The binder, a nanobody, covered a patch of bacterial PurS, a subunit of phosphoribosylformylglycinamidine synthase. The patch ran from a helix, across exposed strands, to a loop carrying both positive and negative charges.

Target sequence: MMVTVTFCSFALSLFCFSPMKYIAEIDIMPQKEILDPQGKAVKLGLHNLHMDTIDNVRIGKHIRLEVEADSEVQARETVDSACRQLLANLIMEEYSFSLHTA

Starting nanobody: EVQLQASGGGLVQAGGSLRLSCAASRSLYEFLAMGWYRQAPGKQRELVASIRLSGRTNYPDSVKGRFAISRDNAENTVYLQMNSLKPEDTAVYYCNTRDSYGEDFWGQGTQVTVSS

Here is the predicted structure of the unmutated complex.
Amino acid sequence: MMVTVTFCSFALSLFCFSPMKYIAEIDIMPQKEILDPQGKAVKLGLHNLHMDTIDNVRIGKHIRLEVEADSEVQARETVDSACRQLLANLIMEEYSFSLHTA
Amino acid sequence: EVQLQASGGGLVQAGGSLRLSCAASRSLYEFLAMGWYRQAPGKQRELVASIRLSGRTNYPDSVKGRFAISRDNAENTVYLQMNSLKPEDTAVYYCNTRDSYGEDFWGQGTQVTVSS
Repeated sequence: MMVTVTFCSFALSLFCFSPMKYIAEIDIMPQKEILDPQGKAVKLGLHNLHMDTIDNVRIGKHIRLEVEADSEVQARETVDSACRQLLANLIMEEYSFSLHTA
Repeated sequence: EVQLQASGGGLVQAGGSLRLSCAASRSLYEFLAMGWYRQAPGKQRELVASIRLSGRTNYPDSVKGRFAISRDNAENTVYLQMNSLKPEDTAVYYCNTRDSYGEDFWGQGTQVTVSS
């Protein structure tokens, strides 16, 4: 099966028929020591509405995306690379994500 | 439920080395920050090392140059390499993770004792 699966995988595609689809839930937040103008503006607005007990407002992004991969490990590496190269500005932000099958 | 299992503590002579390990029950990618804290009897818990998913690290002056934090994302494990240990490093060491919602998760401590 191993050798024949390699030859037949283009015809039958038993393990390549449908690569796994994963959903990534990505949170991107401003770094704690970096000024967050959106959070500051929201805090001011809430205080103007007399919600003075609200403090330390931080505003970030949540990104949900799908990725096709041969394994969960590969999917995590792909999502991590996307975060590092594009989705997060690592000078100003930090990120985390979870992954689940679609 | 996040569970953190710390290990690697023990008794070591001054000048020696130890490596602490912290195995997480979830992917390390789920946490913005991972770190090690320590608490000696009668003292407040203090940061020893932190590492962000980006790879950025932070150390207080008391351990800078002697301790190194690292992580293995494939094994969901965070490490603390402790070199040139001093008696003042004697403490219970705790690993910690923080998620994007600001929630902290703490492991059980591991005792490190440095004899002179």

Residues are numbered sequentially along each chain, not by an antibody scheme. All structures and effects on binding were computed, and none was tested experimentally.

## Step 1: Arg52→Tyr

The binder's Arg52, in CDR2, lay against target Glu94 and formed a salt bridge with it. The Arg52→Tyr variant was predicted to bind more avidly than the starting design and became the best design so far.

Tyr52 still rested on Glu94. Elsewhere, binder Leu32 reached target Met29, while binder Ser27 lost its hydrogen bond to target Arg76. A broad ring may have suited this spot better than a flexible, charged chain.

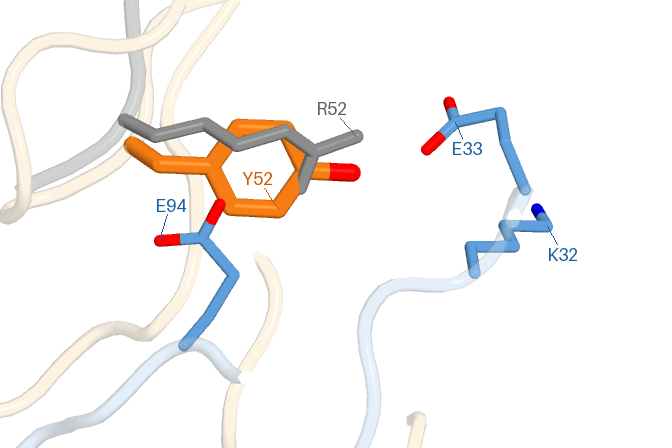
Arg52→Tyr beside target Lys32, Glu33 and Glu94, with the old side chain gray, the new one orange and target residues blue. These views use one predicted model apiece and draw its polar contacts as dashes; the text follows the consensus of the predictions, so the two can differ.

## Step 2: Arg56→Asn

Binder Arg56, also in CDR2, touched target Gln31 and made salt bridges with target Glu33 and Glu94. For Arg56→Asn, the predicted binding outlook was negative relative to the best design so far.

Asn56 only hydrogen-bonded to Glu94. A short, neutral amide probably could not replace a long cation between acidic residues.

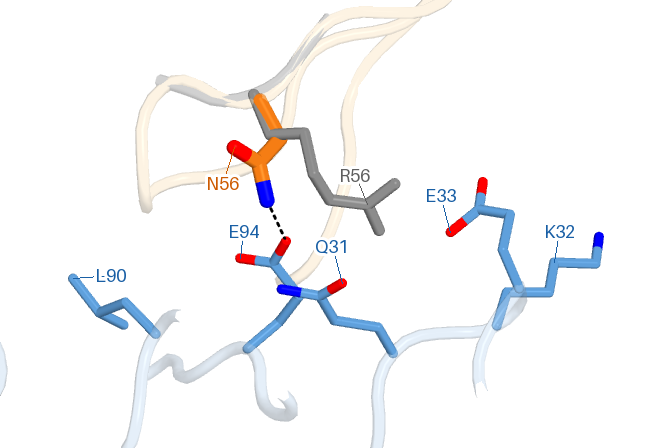
Arg56→Asn with target Gln31, Lys32, Glu33, Leu90 and Glu94.

## Step 3: Arg56→Gln

Glutamine, a longer amide, next replaced the arginine that bridged target Glu33 and Glu94. In silico, Arg56→Gln lowered the predicted affinity sharply.

The variant could not be placed reliably on the target. Extra length without charge was apparently no remedy, though the contacts did not explain why glutamine fared worse than asparagine.

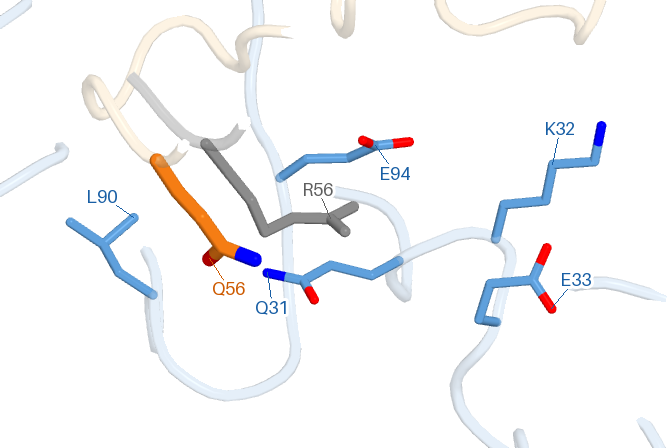
Arg56→Gln with target Gln31, Lys32, Glu33, Leu90 and Glu94.

## Step 4: Leu32→Asn and Leu53→Trp

Binder Leu32, in CDR1, sat against target Met29, Glu94, Tyr95 and Ser96. Binder Leu53, in CDR2, touched target Tyr95 and Phe97, and its backbone hydrogen-bonded to target Arg84. The two substitutions together gave a binder predicted to be much looser than the best design so far.

No dependable binding arrangement emerged. Asparagine may have sacrificed nonpolar packing, or tryptophan may have crowded the surface; the pair could not separate these explanations.

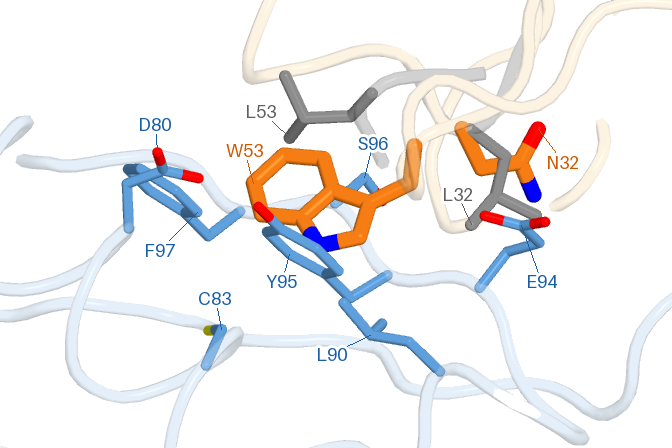
Leu32→Asn and Leu53→Trp overlaid on the earlier design's pose, with target Asp80, Cys83, Leu90 and Glu94 to Phe97.

## Step 5: Tyr101→Trp

Binder Tyr101, in CDR3, only grazed target Asp27. In the Tyr101→Trp variant, the modeled association was about as strong as in the best design so far, which stayed unchanged.

Trp101 made no lasting contact, suggesting that this position lay too far out for a larger ring to matter.

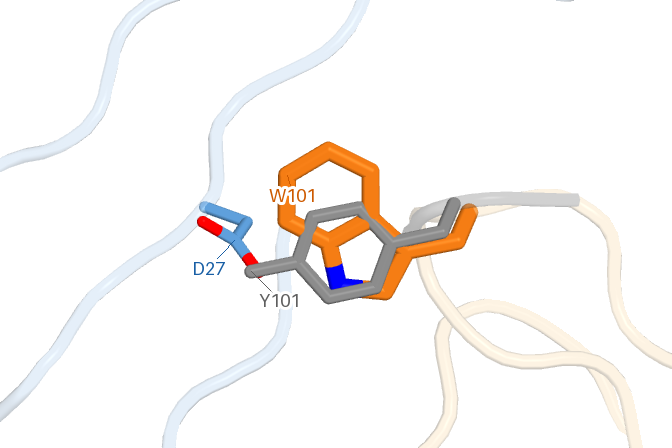
Tyr101→Trp near target Asp27.

## Step 6: Arg56→Tyr

This substitution put an aromatic ring in place of the binder arginine that met target Gln31, Glu33 and Glu94. With Arg56→Tyr, engagement with the target was expected to be severely impaired.

The model yielded no trustworthy pose. Tyrosine offered bulk and a hydroxyl group, but presumably lacked the charge that these glutamates favored.

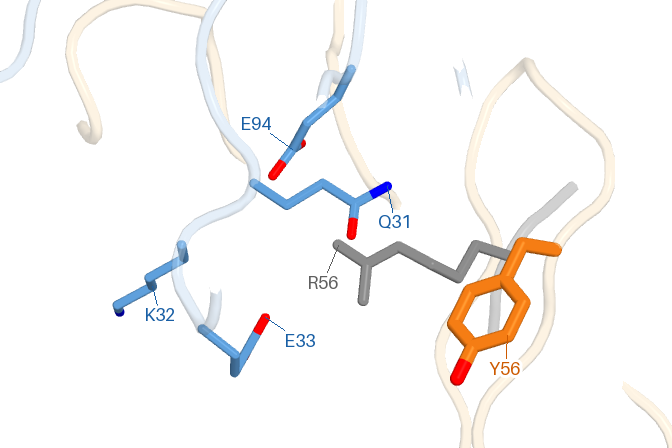
Arg56→Tyr with target Gln31, Lys32, Glu33 and Glu94.

## Step 7: Leu32→Met

Binder Leu32, lying on target Met29 and Glu94 to Ser96, was now changed alone. The Leu32→Met variant was predicted to bind more avidly than the best design so far and took its place.

Met32 kept Met29, Tyr95 and Ser96, gave up Glu94, and reached target Asp27 and Ile28. Its unbranched, flexible chain probably spread across the neighboring strands more easily than leucine could.

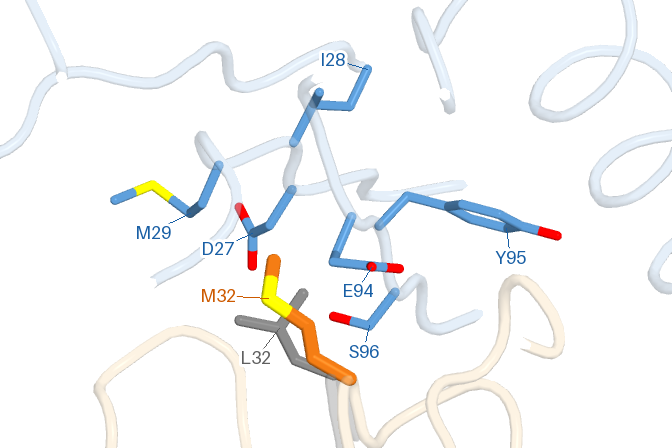
Leu32→Met with target Asp27 to Met29 and Glu94 to Ser96.

## Step 8: Ala33→Glu

Binder Ala33, in CDR1, had no consistent contact with the target. The computed binding outlook for Ala33→Glu was positive, and the substitution was carried forward.

The binder's new Glu33 formed a salt bridge with target Lys32, and binder Met32 regained contact with target Glu94. The acid likely helped by giving a partner to a lysine that had faced a like charge, binder Arg98, in the starting design.

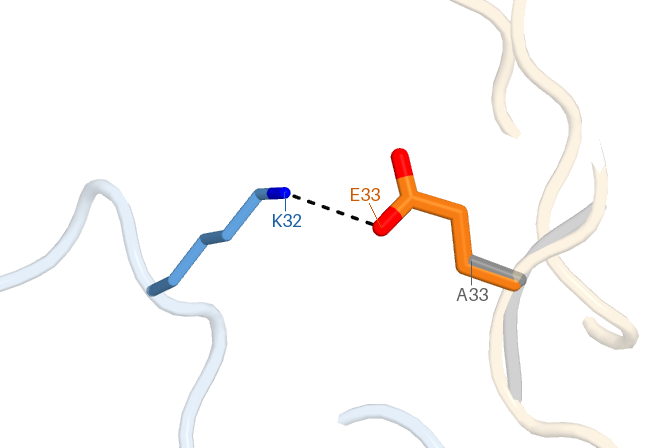
Ala33→Glu near target Lys32.

## Step 9: Tyr29→Leu and Met32→Gln

Binder Tyr29, in CDR1, lay against target Arg76, Asp80 and Phe97 and shared a backbone hydrogen bond with Phe97. Binder Met32 covered target Asp27, Met29 and Glu94 to Ser96. In silico, the two substitutions lowered the expected affinity, and neither was kept.

Leu29 lost touch with Asp80, while Gln32 traded packing on Asp27 for a hydrogen bond to its backbone. Hydrogen bonds from binder Ser27 to target Arg76 and from binder Glu30 to target Phe97 also disappeared. Either the missing ring or the added polarity could have unsettled CDR1.

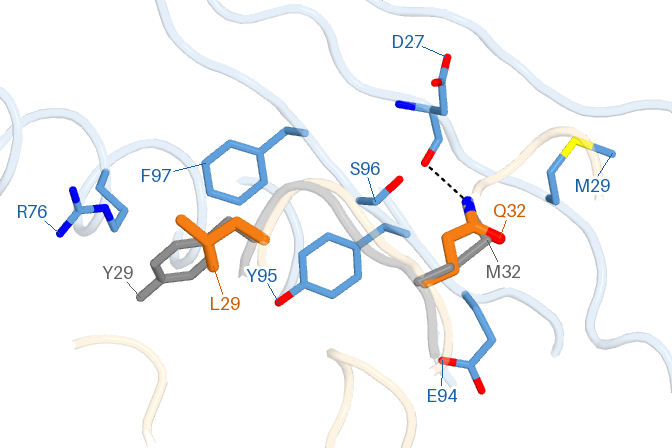
Tyr29→Leu and Met32→Gln with target Asp27, Met29, Arg76 and Glu94 to Phe97.

## Step 10: Leu53→Ala and Asp99→Thr

Binder Leu53 touched target Tyr95 and bonded through its backbone to target Arg84; binder Asp99, in CDR3, made no stable contact. The pair gave a binder predicted to be tighter than the best design so far, and both substitutions were retained.

Ala53 preserved leucine's contacts, Thr99 stayed clear of the target, and binder Tyr29 gained a hydrogen bond to target Asp80. A smaller residue 53 may have allowed closer seating, or removing the charge at 99 may have helped indirectly. Neither was tested alone.

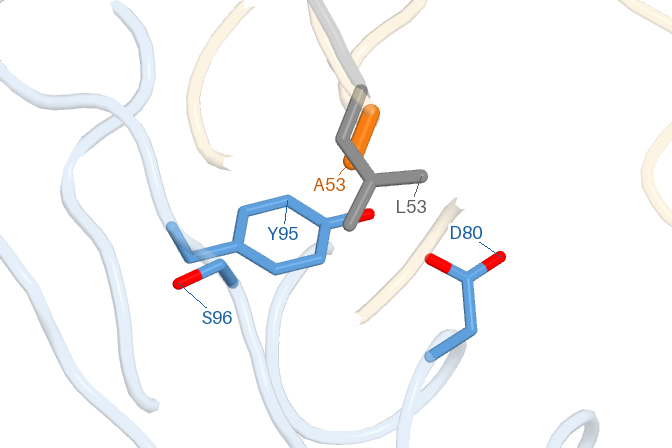
Leu53→Ala with target Asp80, Tyr95 and Ser96.

## Step 11: Arg56→Gly

Glycine removed the binder side chain that touched target Gln31 and paired with target Glu33 and Glu94. In the Arg56→Gly variant, the predicted association was far weaker than in the best design so far.

Gly56 made no persistent contact, and binder Ser54 lost its hydrogen bond to Glu94. Binder Arg98 picked up a salt bridge with Glu94 and binder Met32 touched target Ile28, but these apparently could not make up for the missing arginine.

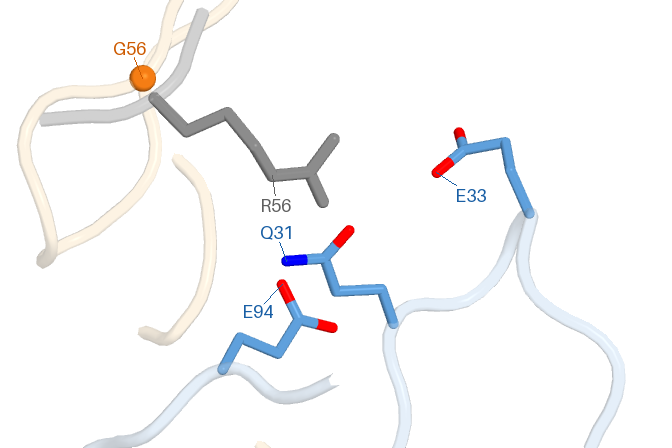
Arg56→Gly with target Gln31, Glu33 and Glu94.

## Step 12: Arg56→Tyr

The substitution from step 6 was applied to the updated binder, where Arg56 still met target Gln31, Glu33 and Glu94. Engagement with the target was again expected to be badly impaired.

Tyr56 found no steady partner. The Arg98 and Met32 contacts of step 11 reappeared, but binder Tyr29, Glu30 and Ser54 lost hydrogen bonds to target Asp80, Phe97 and Glu94, respectively. Arginine's charge and reach seemed to steady the wider interface.

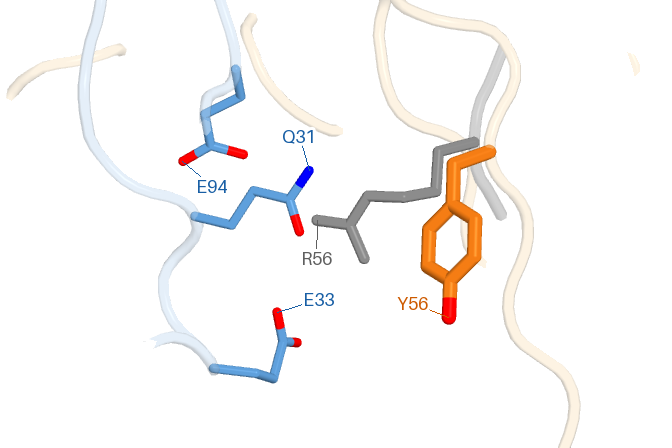
Arg56→Tyr with target Gln31, Glu33 and Glu94.

## Step 13: Phe31→Tyr

Binder Phe31, in CDR1, brushed target Tyr95 and Ser96. The Phe31→Tyr variant was predicted to bind about as well as the best design so far and was not adopted.

Tyr31 made the same faint contacts, so the added hydroxyl probably had nothing useful to reach.

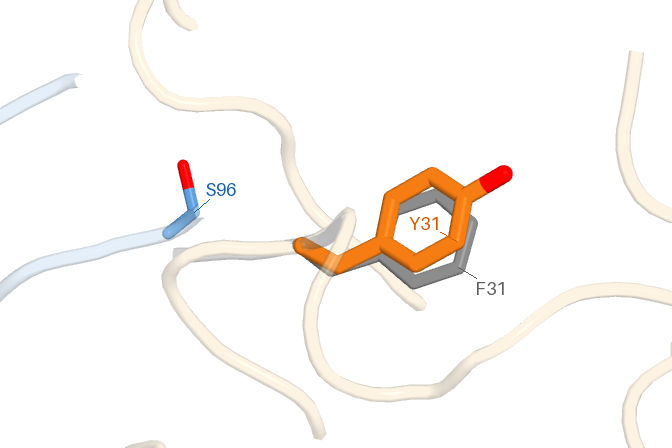
Phe31→Tyr near target Ser96.

## Step 14: Ser27→Gly

Binder Ser27, in CDR1, hydrogen-bonded to Arg76 on the target helix, a contact it had recovered since step 1. The modeled binding outlook for Ser27→Gly was negative.

That bond vanished, along with the backbone bond between binder Glu30 and target Phe97. Glycine lacks a hydroxyl and makes a backbone more flexible, and either could have loosened the loop.

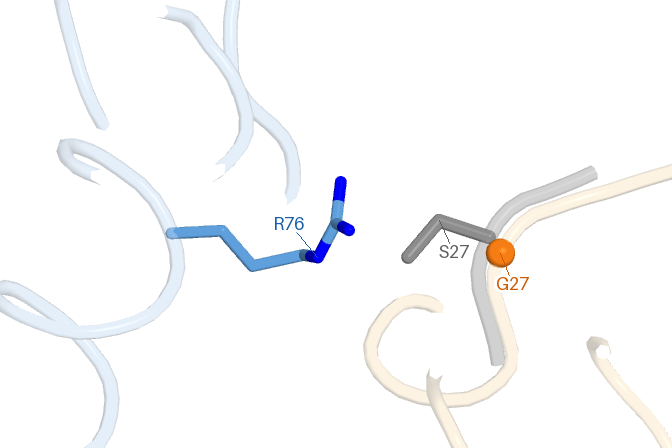
Ser27→Gly near target Arg76.

## Step 15: Tyr52→His

Histidine, a smaller and more polar ring, replaced the binder tyrosine resting on target Glu94. In silico, Tyr52→His reduced the predicted affinity.

His52 hydrogen-bonded to Glu94 instead of packing on it. Other contacts appeared, including a salt bridge from binder Arg98 to Glu94, but binder Tyr29, Ala53 and Ser54 lost hydrogen bonds to target Asp80, Arg84 and Glu94, respectively. As in step 1, a broad ring seemed worth more than a polar link.

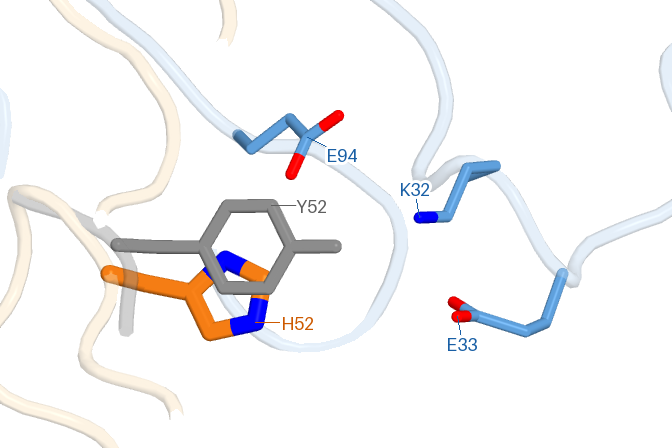
Tyr52→His with target Lys32, Glu33 and Glu94.

## Step 16: Tyr52→Trp

The same binder tyrosine, lying against target Glu94, was exchanged for a larger ring. The result was a binder expected to be on par with the best design so far, so tyrosine stayed.

Trp52 also packed on Glu94, although binder Ser27 lost its bond to target Arg76. Either large aromatic residue appeared to supply enough surface.

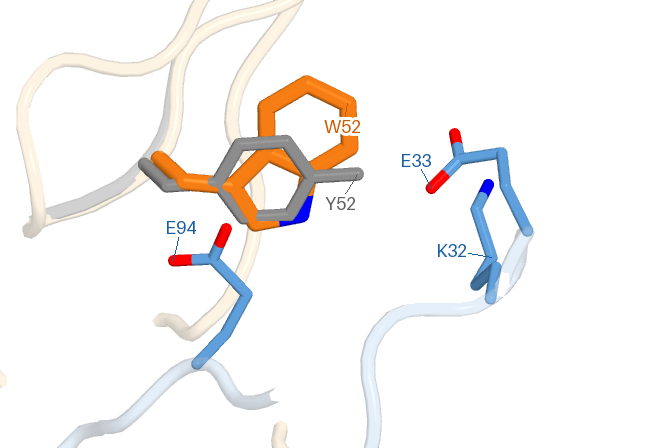
Tyr52→Trp with target Lys32, Glu33 and Glu94.

## Step 17: Tyr29→Lys

Binder Tyr29 rested on target Arg76, Asp80 and Phe97, hydrogen-bonding to Asp80 and, backbone to backbone, to Phe97. In the Tyr29→Lys variant, the computed association was weaker than in the best design so far.

Lys29 formed a salt bridge with Asp80 but lost Arg76. Both it and binder Arg71 sat near the like charge of target Arg84, and binder Glu30 and Ala53 lost their backbone bonds to the target. Repulsion and lost ring packing probably outweighed the new salt bridge.

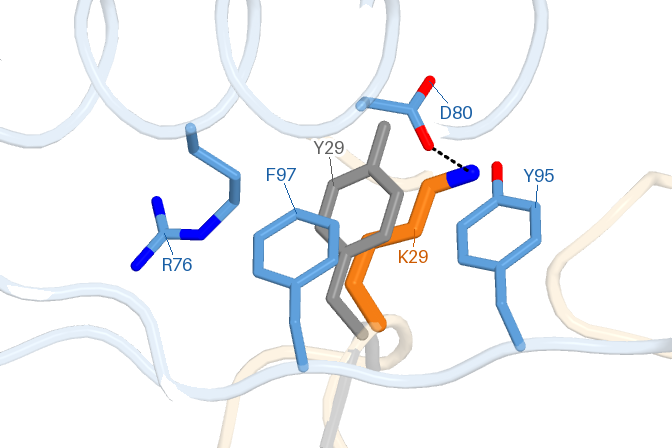
Tyr29→Lys with target Arg76, Asp80, Tyr95 and Phe97.

## What the predictions favored

The best design overall came from step 10 and carried Leu32→Met, Ala33→Glu, Arg52→Tyr, Leu53→Ala and Asp99→Thr. It was predicted to bind far better than the starting nanobody, with a confidently modeled interface.

Final nanobody: EVQLQASGGGLVQAGGSLRLSCAASRSLYEFMEMGWYRQAPGKQRELVASIYASGRTNYPDSVKGRFAISRDNAENTVYLQMNSLKPEDTAVYYCNTRTSYGEDFWGQGTQVTVSS

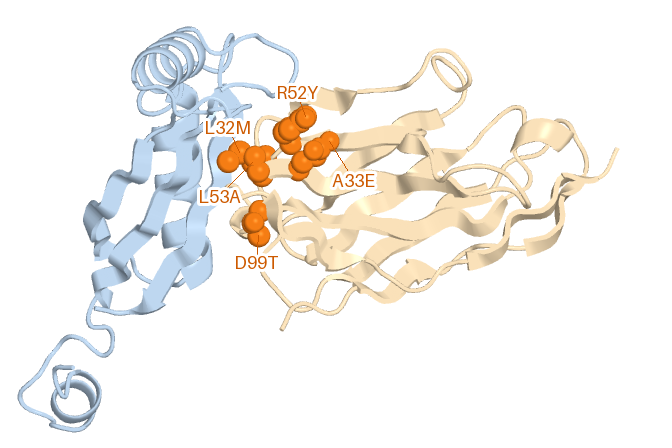
The whole final complex, with the target pale blue, the binder pale orange and side chains that differ from the start as orange spheres.

CDR1 and CDR2 carried most of the interface. Along the target's helix and strands, the predictions favored serine at binder position 27 for Arg76, tyrosine at 29 for Asp80 and Phe97, and flexible, nonpolar methionine at 32. Alanine sufficed at 53, though it was tested only together with Thr99.

Around the charged loop and target Glu94, they favored an acid at binder position 33 facing target Lys32, a large aromatic ring at 52, and above all arginine at 56, pairing with target Glu33 and Glu94. Swapping rings at binder positions 31 and 101 made little difference.

The predictions argued against neutral replacements for binder Arg56, glycine at 27, histidine at 52, and lysine at 29, close to the helix's arginines. Polar amides at 32 also looked unfavorable, but were seen only alongside other substitutions.